# Changes to an antibody Fv directed at a MarR family regulator

The starting design is an antibody Fv, a pair of VH and VL domains, with no settled way of sitting on its target. That target is a MarR family transcriptional regulator from Velamenicoccus archaeovorus, or possibly one domain of it. All structures and outcomes here come from computational prediction, and real binding may differ.

Target sequence: MSQLMPTIMRGILKRHADEVTSGEITISQYLVMEMLRRKGAMKMTQIALEMGITLPAATGLIDRLHGTKILDRLYDQDDRRVVRIHLTPKGCRLFLQLSRKREKMVKHIFGKISEEERQTYLKILRKIRDVIYEKP

Starting design: VH: QVQLQQSGAELARPGASVKLSCKASGYRYIGVTFNWVKQRTGQGLEWIGEIDVTHDDTYYNEKFKGKATLTADKSSSTAYMQLSSLTSEDSAVYFCTRSDYYYPPYFLYFAYWGQGTLVTVSA VL: QAVVTQESALTTSPGETVTLTCRSSTGAVSEVHLANWVQEKPDHLFTGLIGGRGRRIPGVPARFSGSLIGDKAALTITGAQTEDEAIYFCALLLEDATVFGGGTKLTVL

Structure prediction before any mutation:
Amino acid sequence: MSQLMPTIMRGILKRHADEVTSGEITISQYLVMEMLRRKGAMKMTQIALEMGITLPAATGLIDRLHGTKILDRLYDQDDRRVVRIHLTPKGCRLFLQLSRKREKMVKHIFGKISEEERQTYLKILRKIRDVIYEKP
Amino acid sequence: QVQLQQSGAELARPGASVKLSCKASGYRYIGVTFNWVKQRTGQGLEWIGEIDVTHDDTYYNEKFKGKATLTADKSSSTAYMQLSSLTSEDSAVYFCTRSDYYYPPYFLYFAYWGQGTLVTVSA
Amino acid sequence: QAVVTQESALTTSPGETVTLTCRSSTGAVSEVHLANWVQEKPDHLFTGLIGGRGRRIPGVPARFSGSLIGDKAALTITGAQTEDEAIYFCALLLEDATVFGGGTKLTVL
Repeated sequence: MSQLMPTIMRGILKRHADEVTSGEITISQYLVMEMLRRKGAMKMTQIALEMGITLPAATGLIDRLHGTKILDRLYDQDDRRVVRIHLTPKGCRLFLQLSRKREKMVKHIFGKISEEERQTYLKILRKIRDVIYEKP
Repeated sequence: QVQLQQSGAELARPGASVKLSCKASGYRYIGVTFNWVKQRTGQGLEWIGEIDVTHDDTYYNEKFKGKATLTADKSSSTAYMQLSSLTSEDSAVYFCTRSDYYYPPYFLYFAYWGQGTLVTVSA
Repeated sequence: QAVVTQESALTTSPGETVTLTCRSSTGAVSEVHLANWVQEKPDHLFTGLIGGRGRRIPGVPARFSGSLIGDKAALTITGAQTEDEAIYFCALLLEDATVFGGGTKLTVL
């Protein structure tokens, strides 16, 4: 049990890097794009907090994506010192392409198991999620 | 309020080219994206492409690559679409559109529409 | 060749709630597809209603709302009015293109 989960996680991450991001961006950059797509424009401090990384590390990730025009800075109308990060149209289209590749990868992996096995797996995952976020 | 004024109707012969314009009026935020849409009678709407004037990017529906060319002039707030090698299948009304507000959300909104430009291609 | 499918026609009455749907041939519609809703009135008078992630365009009446229902995008008109008689198009950002549905003609009697 203790060896299987790390092995599976490493395998999934490697497939994601090989089949989804394909060297175009890192997995961390993909996760930032996913978060921005889901939550909209965000401050750098919010990105660092949600990613569980330092502010300098978040800045580095963002600077590289900014350099390729995947995201841009949005200044607040009332206070130009307030800066939020958002996906550009280029970034949105790239994320959609990557999301489709991810769906294909997931379907391939889960296409090797029966529908009953998938439903059981989903049920187990939901129970684990609920335990993780349960208040003491 | 953003208003979009398109150029007037075009009558062209097969094989010719036409260039349509779409002028945005009113105050605009940084970051402007225009989309072009084709409407043939009984055919519904077809998306032609997008030009992101802020980041100098264009994206085309594969069906319209080689047919349509999107450009823009930031100083005049005008987007252009050139249609080349015209055939009778290019006879349609063409619309320009853009998002309501650029910051945030600019998630490919078709908020404001021009009045349309009729293009007629006849022998 | 992705196809976006809408009801061809729907009929409702003033004050009723009506829901228009938008389905993709490529699979379930989710928030990444940026479903947009557009109203067409005579003559070629197009008005944006709903932007990506169900956001109402400023100035659009509150009776219009966008959502995801099951595998489809949906436009709901809560308390339809006679002036809502129009053709409604949805647009989805799919793999390589934005694709419009065929439009739904809404009649309000």

Residues are numbered sequentially along each chain, not by an antibody numbering scheme. Each mutant is built on the best design so far and compared with it.

## VH P104M

This change replaces a rigid CDR-H3 proline, which has no assignable contacts, with flexible methionine. Computed binding stays about level. The Fv remains without a reliable placement, and the proline is kept.

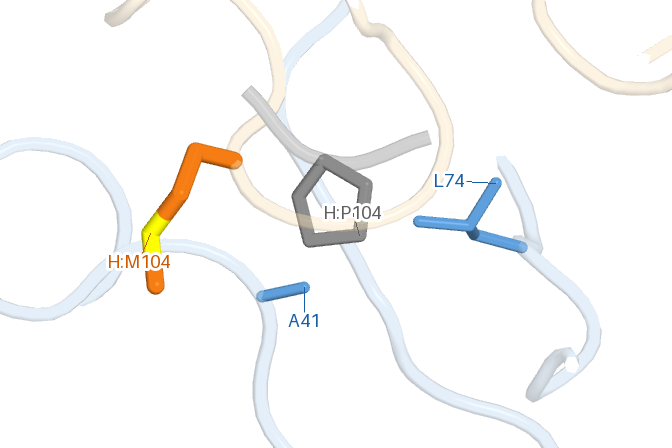
VH P104M near target A41 and L74, with the old side chain in gray, the new one in orange and target residues in blue. Each close-up shows one of several predicted models, with close polar atoms joined by dashes; some don't hold up in repeat predictions, and the text doesn't count them.

## VH D57S

An aspartate in CDR-H2, with no defined partner, becomes a small, neutral serine. The mutant is predicted to bind about as well as before. The serine grazes target K69, apparently too lightly to matter, and is not carried forward.

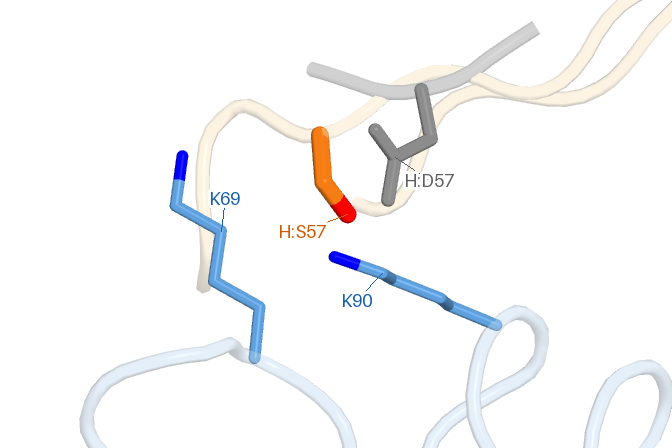
VH D57S with target K69 and K90.

## VH Y103V and Y106S

Two CDR-H3 tyrosines without established contacts give way to the smaller valine and serine. Predicted binding is essentially unchanged. Trimming these rings leaves the placement uncertain, and both tyrosines stay.

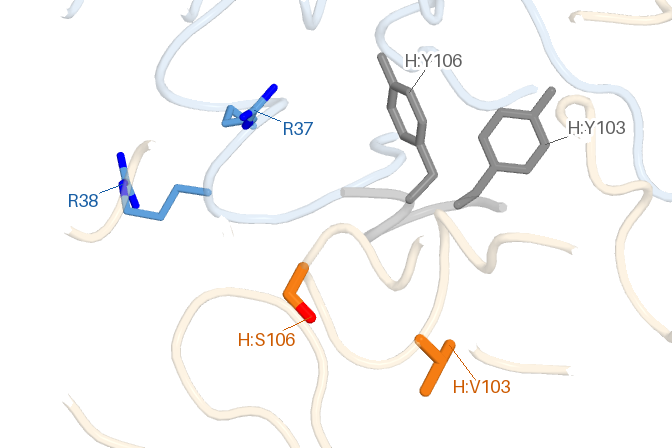
VH Y103V and Y106S near target R37 and R38, with the old binder overlaid on the new pose.

## VH Y103W and L108I

Here VH Y103 grows to tryptophan, while VH L108 becomes its isomer isoleucine. Neither original residue has a known partner. Computed binding hardly moves, no dependable interface appears, and the pair is set aside.

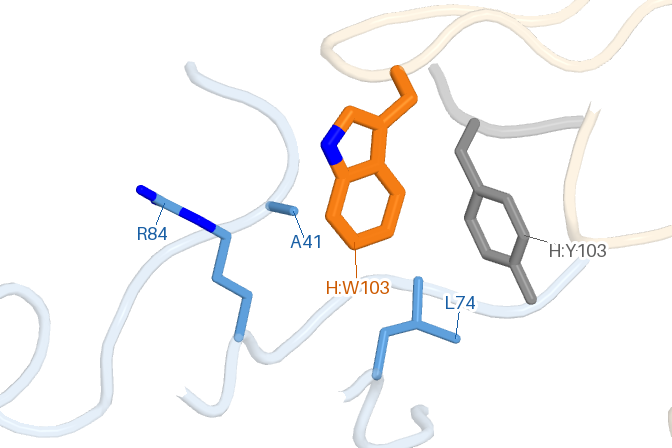
VH Y103W near target A41, L74 and R84, with the old binder overlaid on the new pose.

## VL L94Y

In CDR-L3, a leucine with no identifiable contacts is exchanged for a larger, aromatic tyrosine. The mutant is expected to be neither a stronger nor a weaker binder. Its position on the target is still unresolved, and the leucine remains.

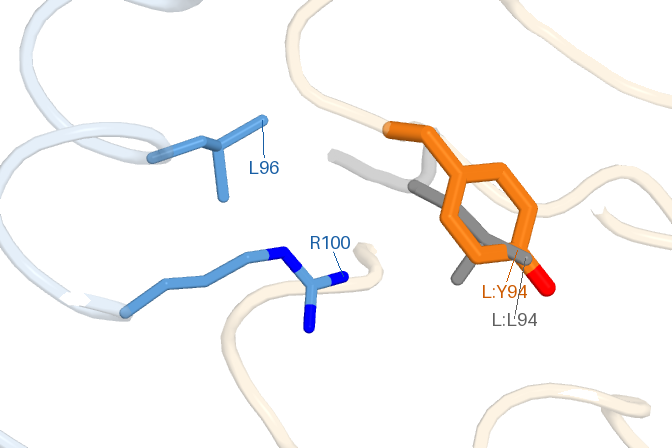
VL L94Y with target L96 and R100.

## VH E50W

This change puts a bulky tryptophan in place of a CDR-H2 glutamate whose contacts are undetermined. Computed binding goes down, and the glutamate is retained. The lost charge or added bulk may be responsible, but without a trustworthy pose no contact explains the result.

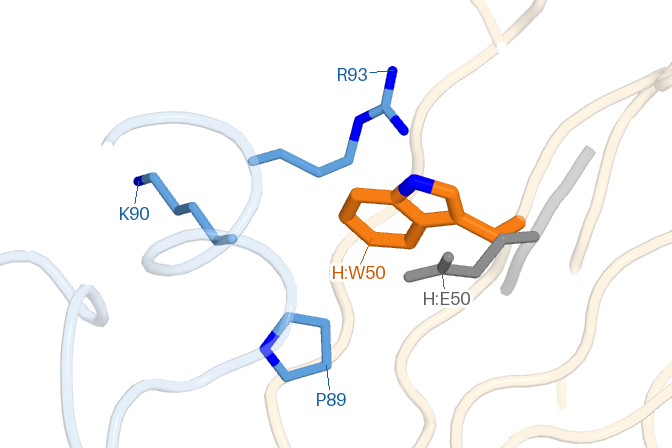
VH E50W with target P89, K90 and R93.

## VH D52M and VL E95D

An acidic CDR-H2 residue becomes hydrophobic, and an acidic CDR-L3 residue is shortened by one carbon. Neither has a defined partner beforehand. The mutant is predicted to bind worse and is dropped. It also lacks a settled pose, and the loss cannot be assigned to either change alone.

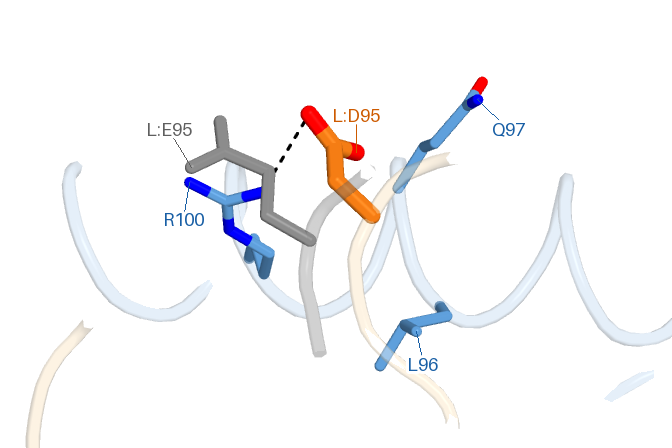
VL E95D with target L96, Q97 and R100.

## VH Y102G

Glycine removes the whole side chain of a CDR-H3 tyrosine that has no established contacts. Predicted binding holds roughly steady. The glycine makes no lasting contact with the target, and the change is not adopted.

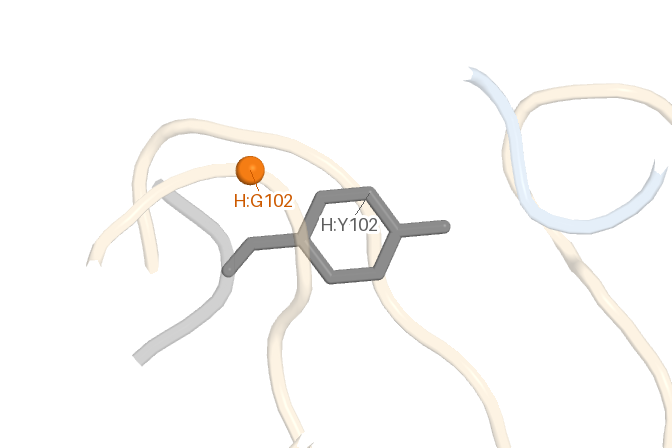
VH Y102G with the old binder overlaid on the new pose and no target residue near enough to draw.

## VH F107L

A CDR-H3 phenylalanine, again without a known partner, becomes leucine, which is hydrophobic but not aromatic. There is little difference in computed binding. The placement stays ambiguous, and the phenylalanine is kept.

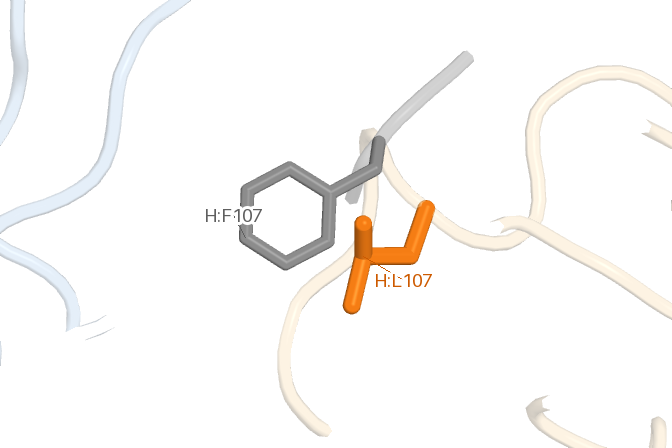
VH F107L with the old binder overlaid on the new pose and no target residue within drawing range.

## VH Y59H and Y103F

VH Y59 in CDR-H2 takes a smaller ring, and VH Y103 in CDR-H3 loses its hydroxyl. Neither tyrosine has assignable contacts. The mutant is predicted to bind much as its parent does, still with no firm pose, and both changes are discarded.

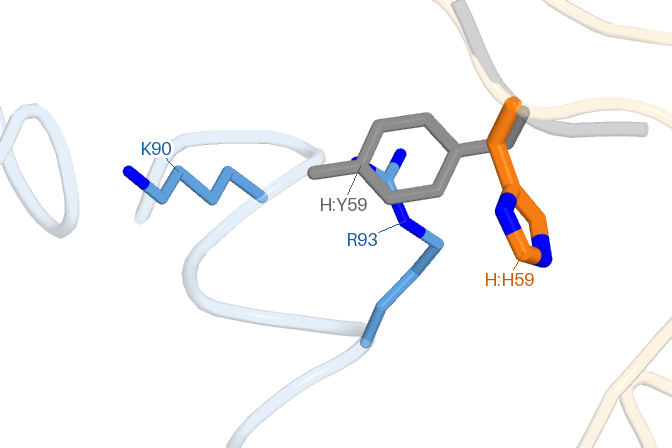
VH Y59H with target K90 and R93.

## VL E95R

This change reverses the charge of the CDR-L3 glutamate, whose surroundings on the target are undefined. Computed binding is about the same. The arginine only brushes target R100, a residue of like charge, and the glutamate stays.

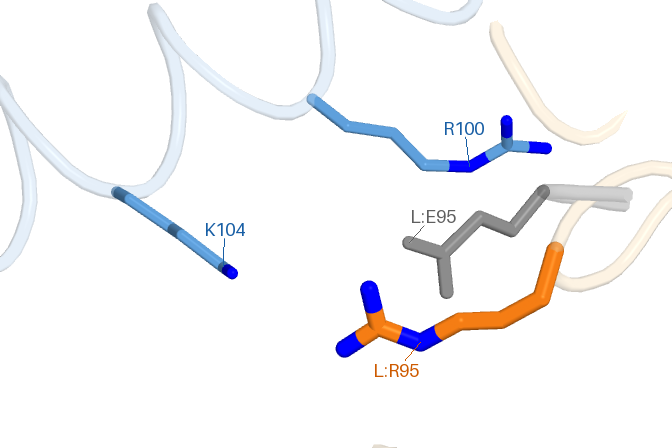
VL E95R with target R100 and K104.

## VH Y106F

VH Y106, with no identified partner, keeps its ring but loses its hydroxyl. The mutant is expected to be a comparable binder. No reliable contacts emerge, and the tyrosine is retained.

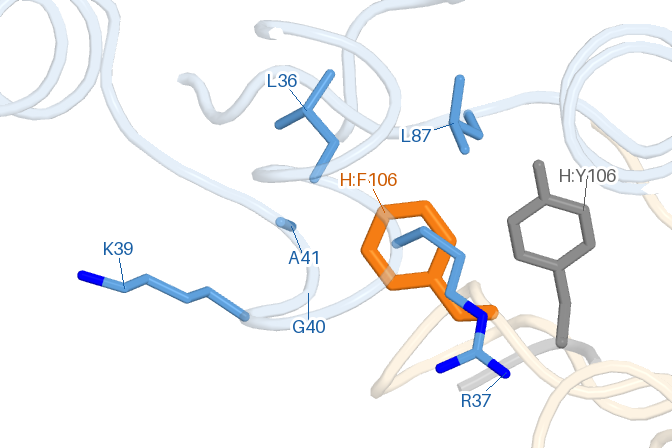
VH Y106F near target L36, R37, K39, G40, A41 and L87, with the old binder overlaid on the new pose.

## VH Y106Q

The same unplaced tyrosine now becomes polar, flexible glutamine. Predicted binding again shows no clear change, and the pose remains uncertain. The starting sequence is still the best design so far.

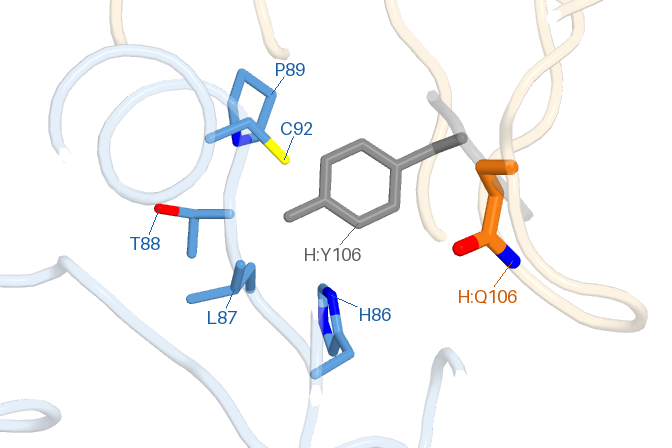
VH Y106Q with target H86, L87, T88, P89 and C92.

## VL L34Y and R53P

A CDR-L1 leucine becomes tyrosine, and a CDR-L2 arginine becomes proline. Neither original residue has defined contacts. The mutant is predicted to bind far more tightly and becomes the best design so far.

The Fv now has an identifiable interface. VL Y34 lies against target R37 and C92, both in helices, while VL P53 has no persistent contact. A tyrosine offers a broad face to an arginine side chain and a cysteine, which may help anchor VL. The proline could act indirectly, by stiffening its loop or by removing a positive charge from a binder that faces a basic surface. Since neither change is tested alone, the gain belongs to the pair, and both are carried forward.

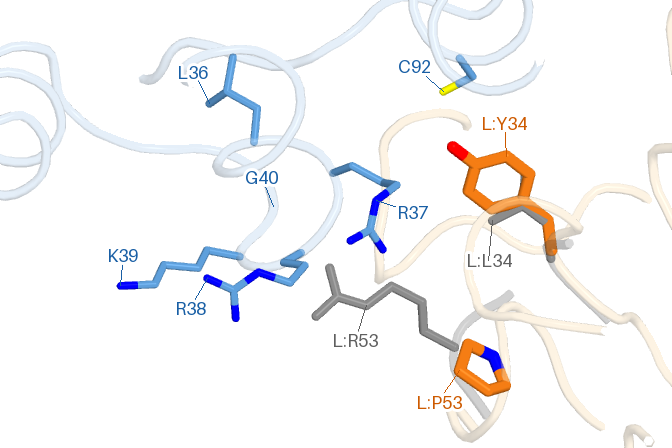
VL L34Y and R53P with target L36, R37, R38, K39, G40 and C92.

## VH H55L

In the best design so far, VH H55 of CDR-H2 forms a hydrogen bond with target D72 and rests against target T88. Leucine offers a side chain with no hydrogen-bonding groups. Computed binding goes up, and the change is kept.

VH L55 packs against target K69 and D72, and the pose shifts. VH Y27 comes to lie on target Q77, while VH R28 gains a salt bridge with target D76 and a hydrogen bond between its backbone and that of target Q77. In exchange, VH D52 leaves target P89, VL L93 leaves target L96, and VL D96 loses its hydrogen bond to target Q97. Leucine may suit the hydrocarbon stem of the lysine, but with so much rearranged, the gain could also reflect the new seating of the whole Fv.

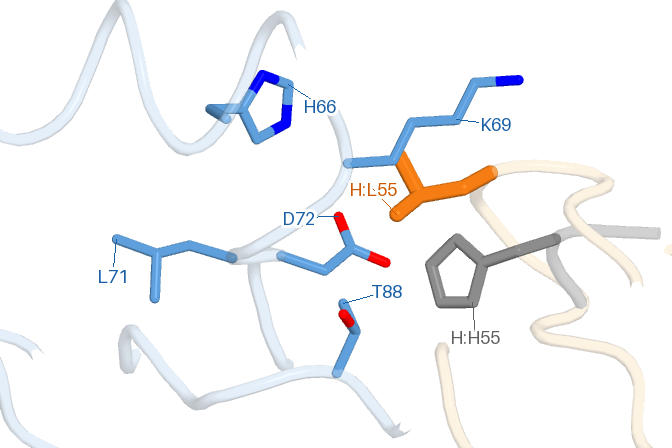
VH H55L with target H66, K69, L71, D72 and T88.

## VH D52Y

VH D52 sits close to target D72, so that two negative charges face each other. The change replaces it with tyrosine. Predicted binding is stronger, and this mutant becomes the best design so far.

VH Y52 forms hydrogen bonds with the target strand residues D72 and H86, and packs against both of them as well as target T88 and P89. The mutant is favored even though VH R28 loses its bonds to target D76 and Q77, and VH Y29 parts from target L74. The likely explanation is that tyrosine relieves the repulsion while adding a ring for packing and a hydroxyl for hydrogen bonding. Methionine also removes the charge but has neither feature. Its weaker predicted binding fits this reading, although that mutant carries a second change and has no settled pose.

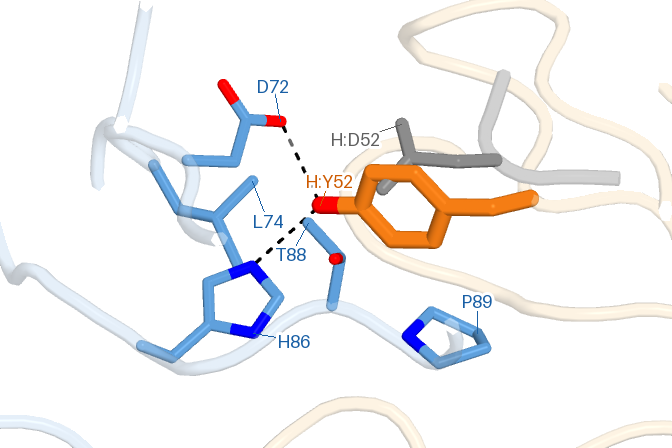
VH D52Y with target D72, L74, H86, T88 and P89.

## The resulting design

The best design overall combines VL L34Y, VL R53P, VH H55L and VH D52Y. It is predicted to bind far better than the starting design, and its interface is modelled with confidence.

Final design: VH: QVQLQQSGAELARPGASVKLSCKASGYRYIGVTFNWVKQRTGQGLEWIGEIYVTLDDTYYNEKFKGKATLTADKSSSTAYMQLSSLTSEDSAVYFCTRSDYYYPPYFLYFAYWGQGTLVTVSA VL: QAVVTQESALTTSPGETVTLTCRSSTGAVSEVHYANWVQEKPDHLFTGLIGGPGRRIPGVPARFSGSLIGDKAALTITGAQTEDEAIYFCALLLEDATVFGGGTKLTVL

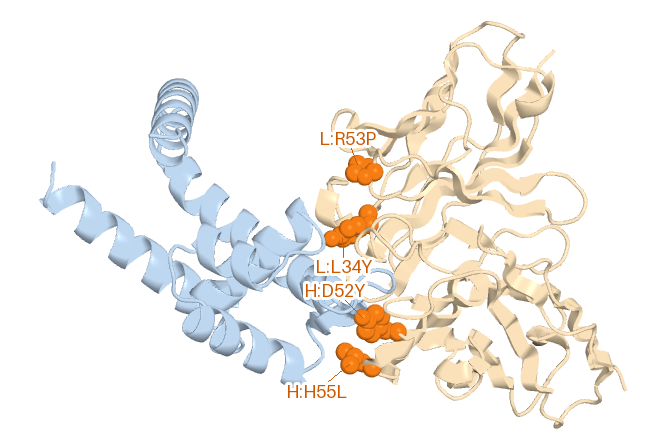
The whole final complex, with the target in pale blue, the binder in pale orange and the side chains that differ from the start as orange spheres.

## What the predictions favor on this target

On the target's strands and adjoining loops, the predictions favor an aromatic side chain that can also form hydrogen bonds, as VH Y52 does with target D72 and H86. Beside it they favor an aliphatic residue, VH L55, against target K69 and D72. VH D57 also meets target K69, VH I30 covers target L74, and VH T33 and Y106 close around target P89, with the tyrosine reaching target T88 too.

On the helices, the modelled interface pairs hydrophobic packing with acidic partners for the arginines. VL Y34 rests on target C92, VL V32 on target R37, F95 and L96, VL H33 on target L96, and VL L93 on target C92, R93 and L96. Salt bridges join VL E31 to target R37, VH E50 to target R93, and VL E95 to target R100. Target R93 is further held by VH Y59 and by hydrogen bonds from VL T98 and the backbone of VL L94. Most of these roles are read from the final structure rather than isolated by a mutant.

The predictions argue against an acidic side chain next to target D72, and against tryptophan in place of VH E50, whose eventual salt bridge suggests why the glutamate is worth keeping. The CDR-H3 changes make little difference, but all are made before the Fv has a settled pose, so they do not show that those positions are free to vary in the final interface.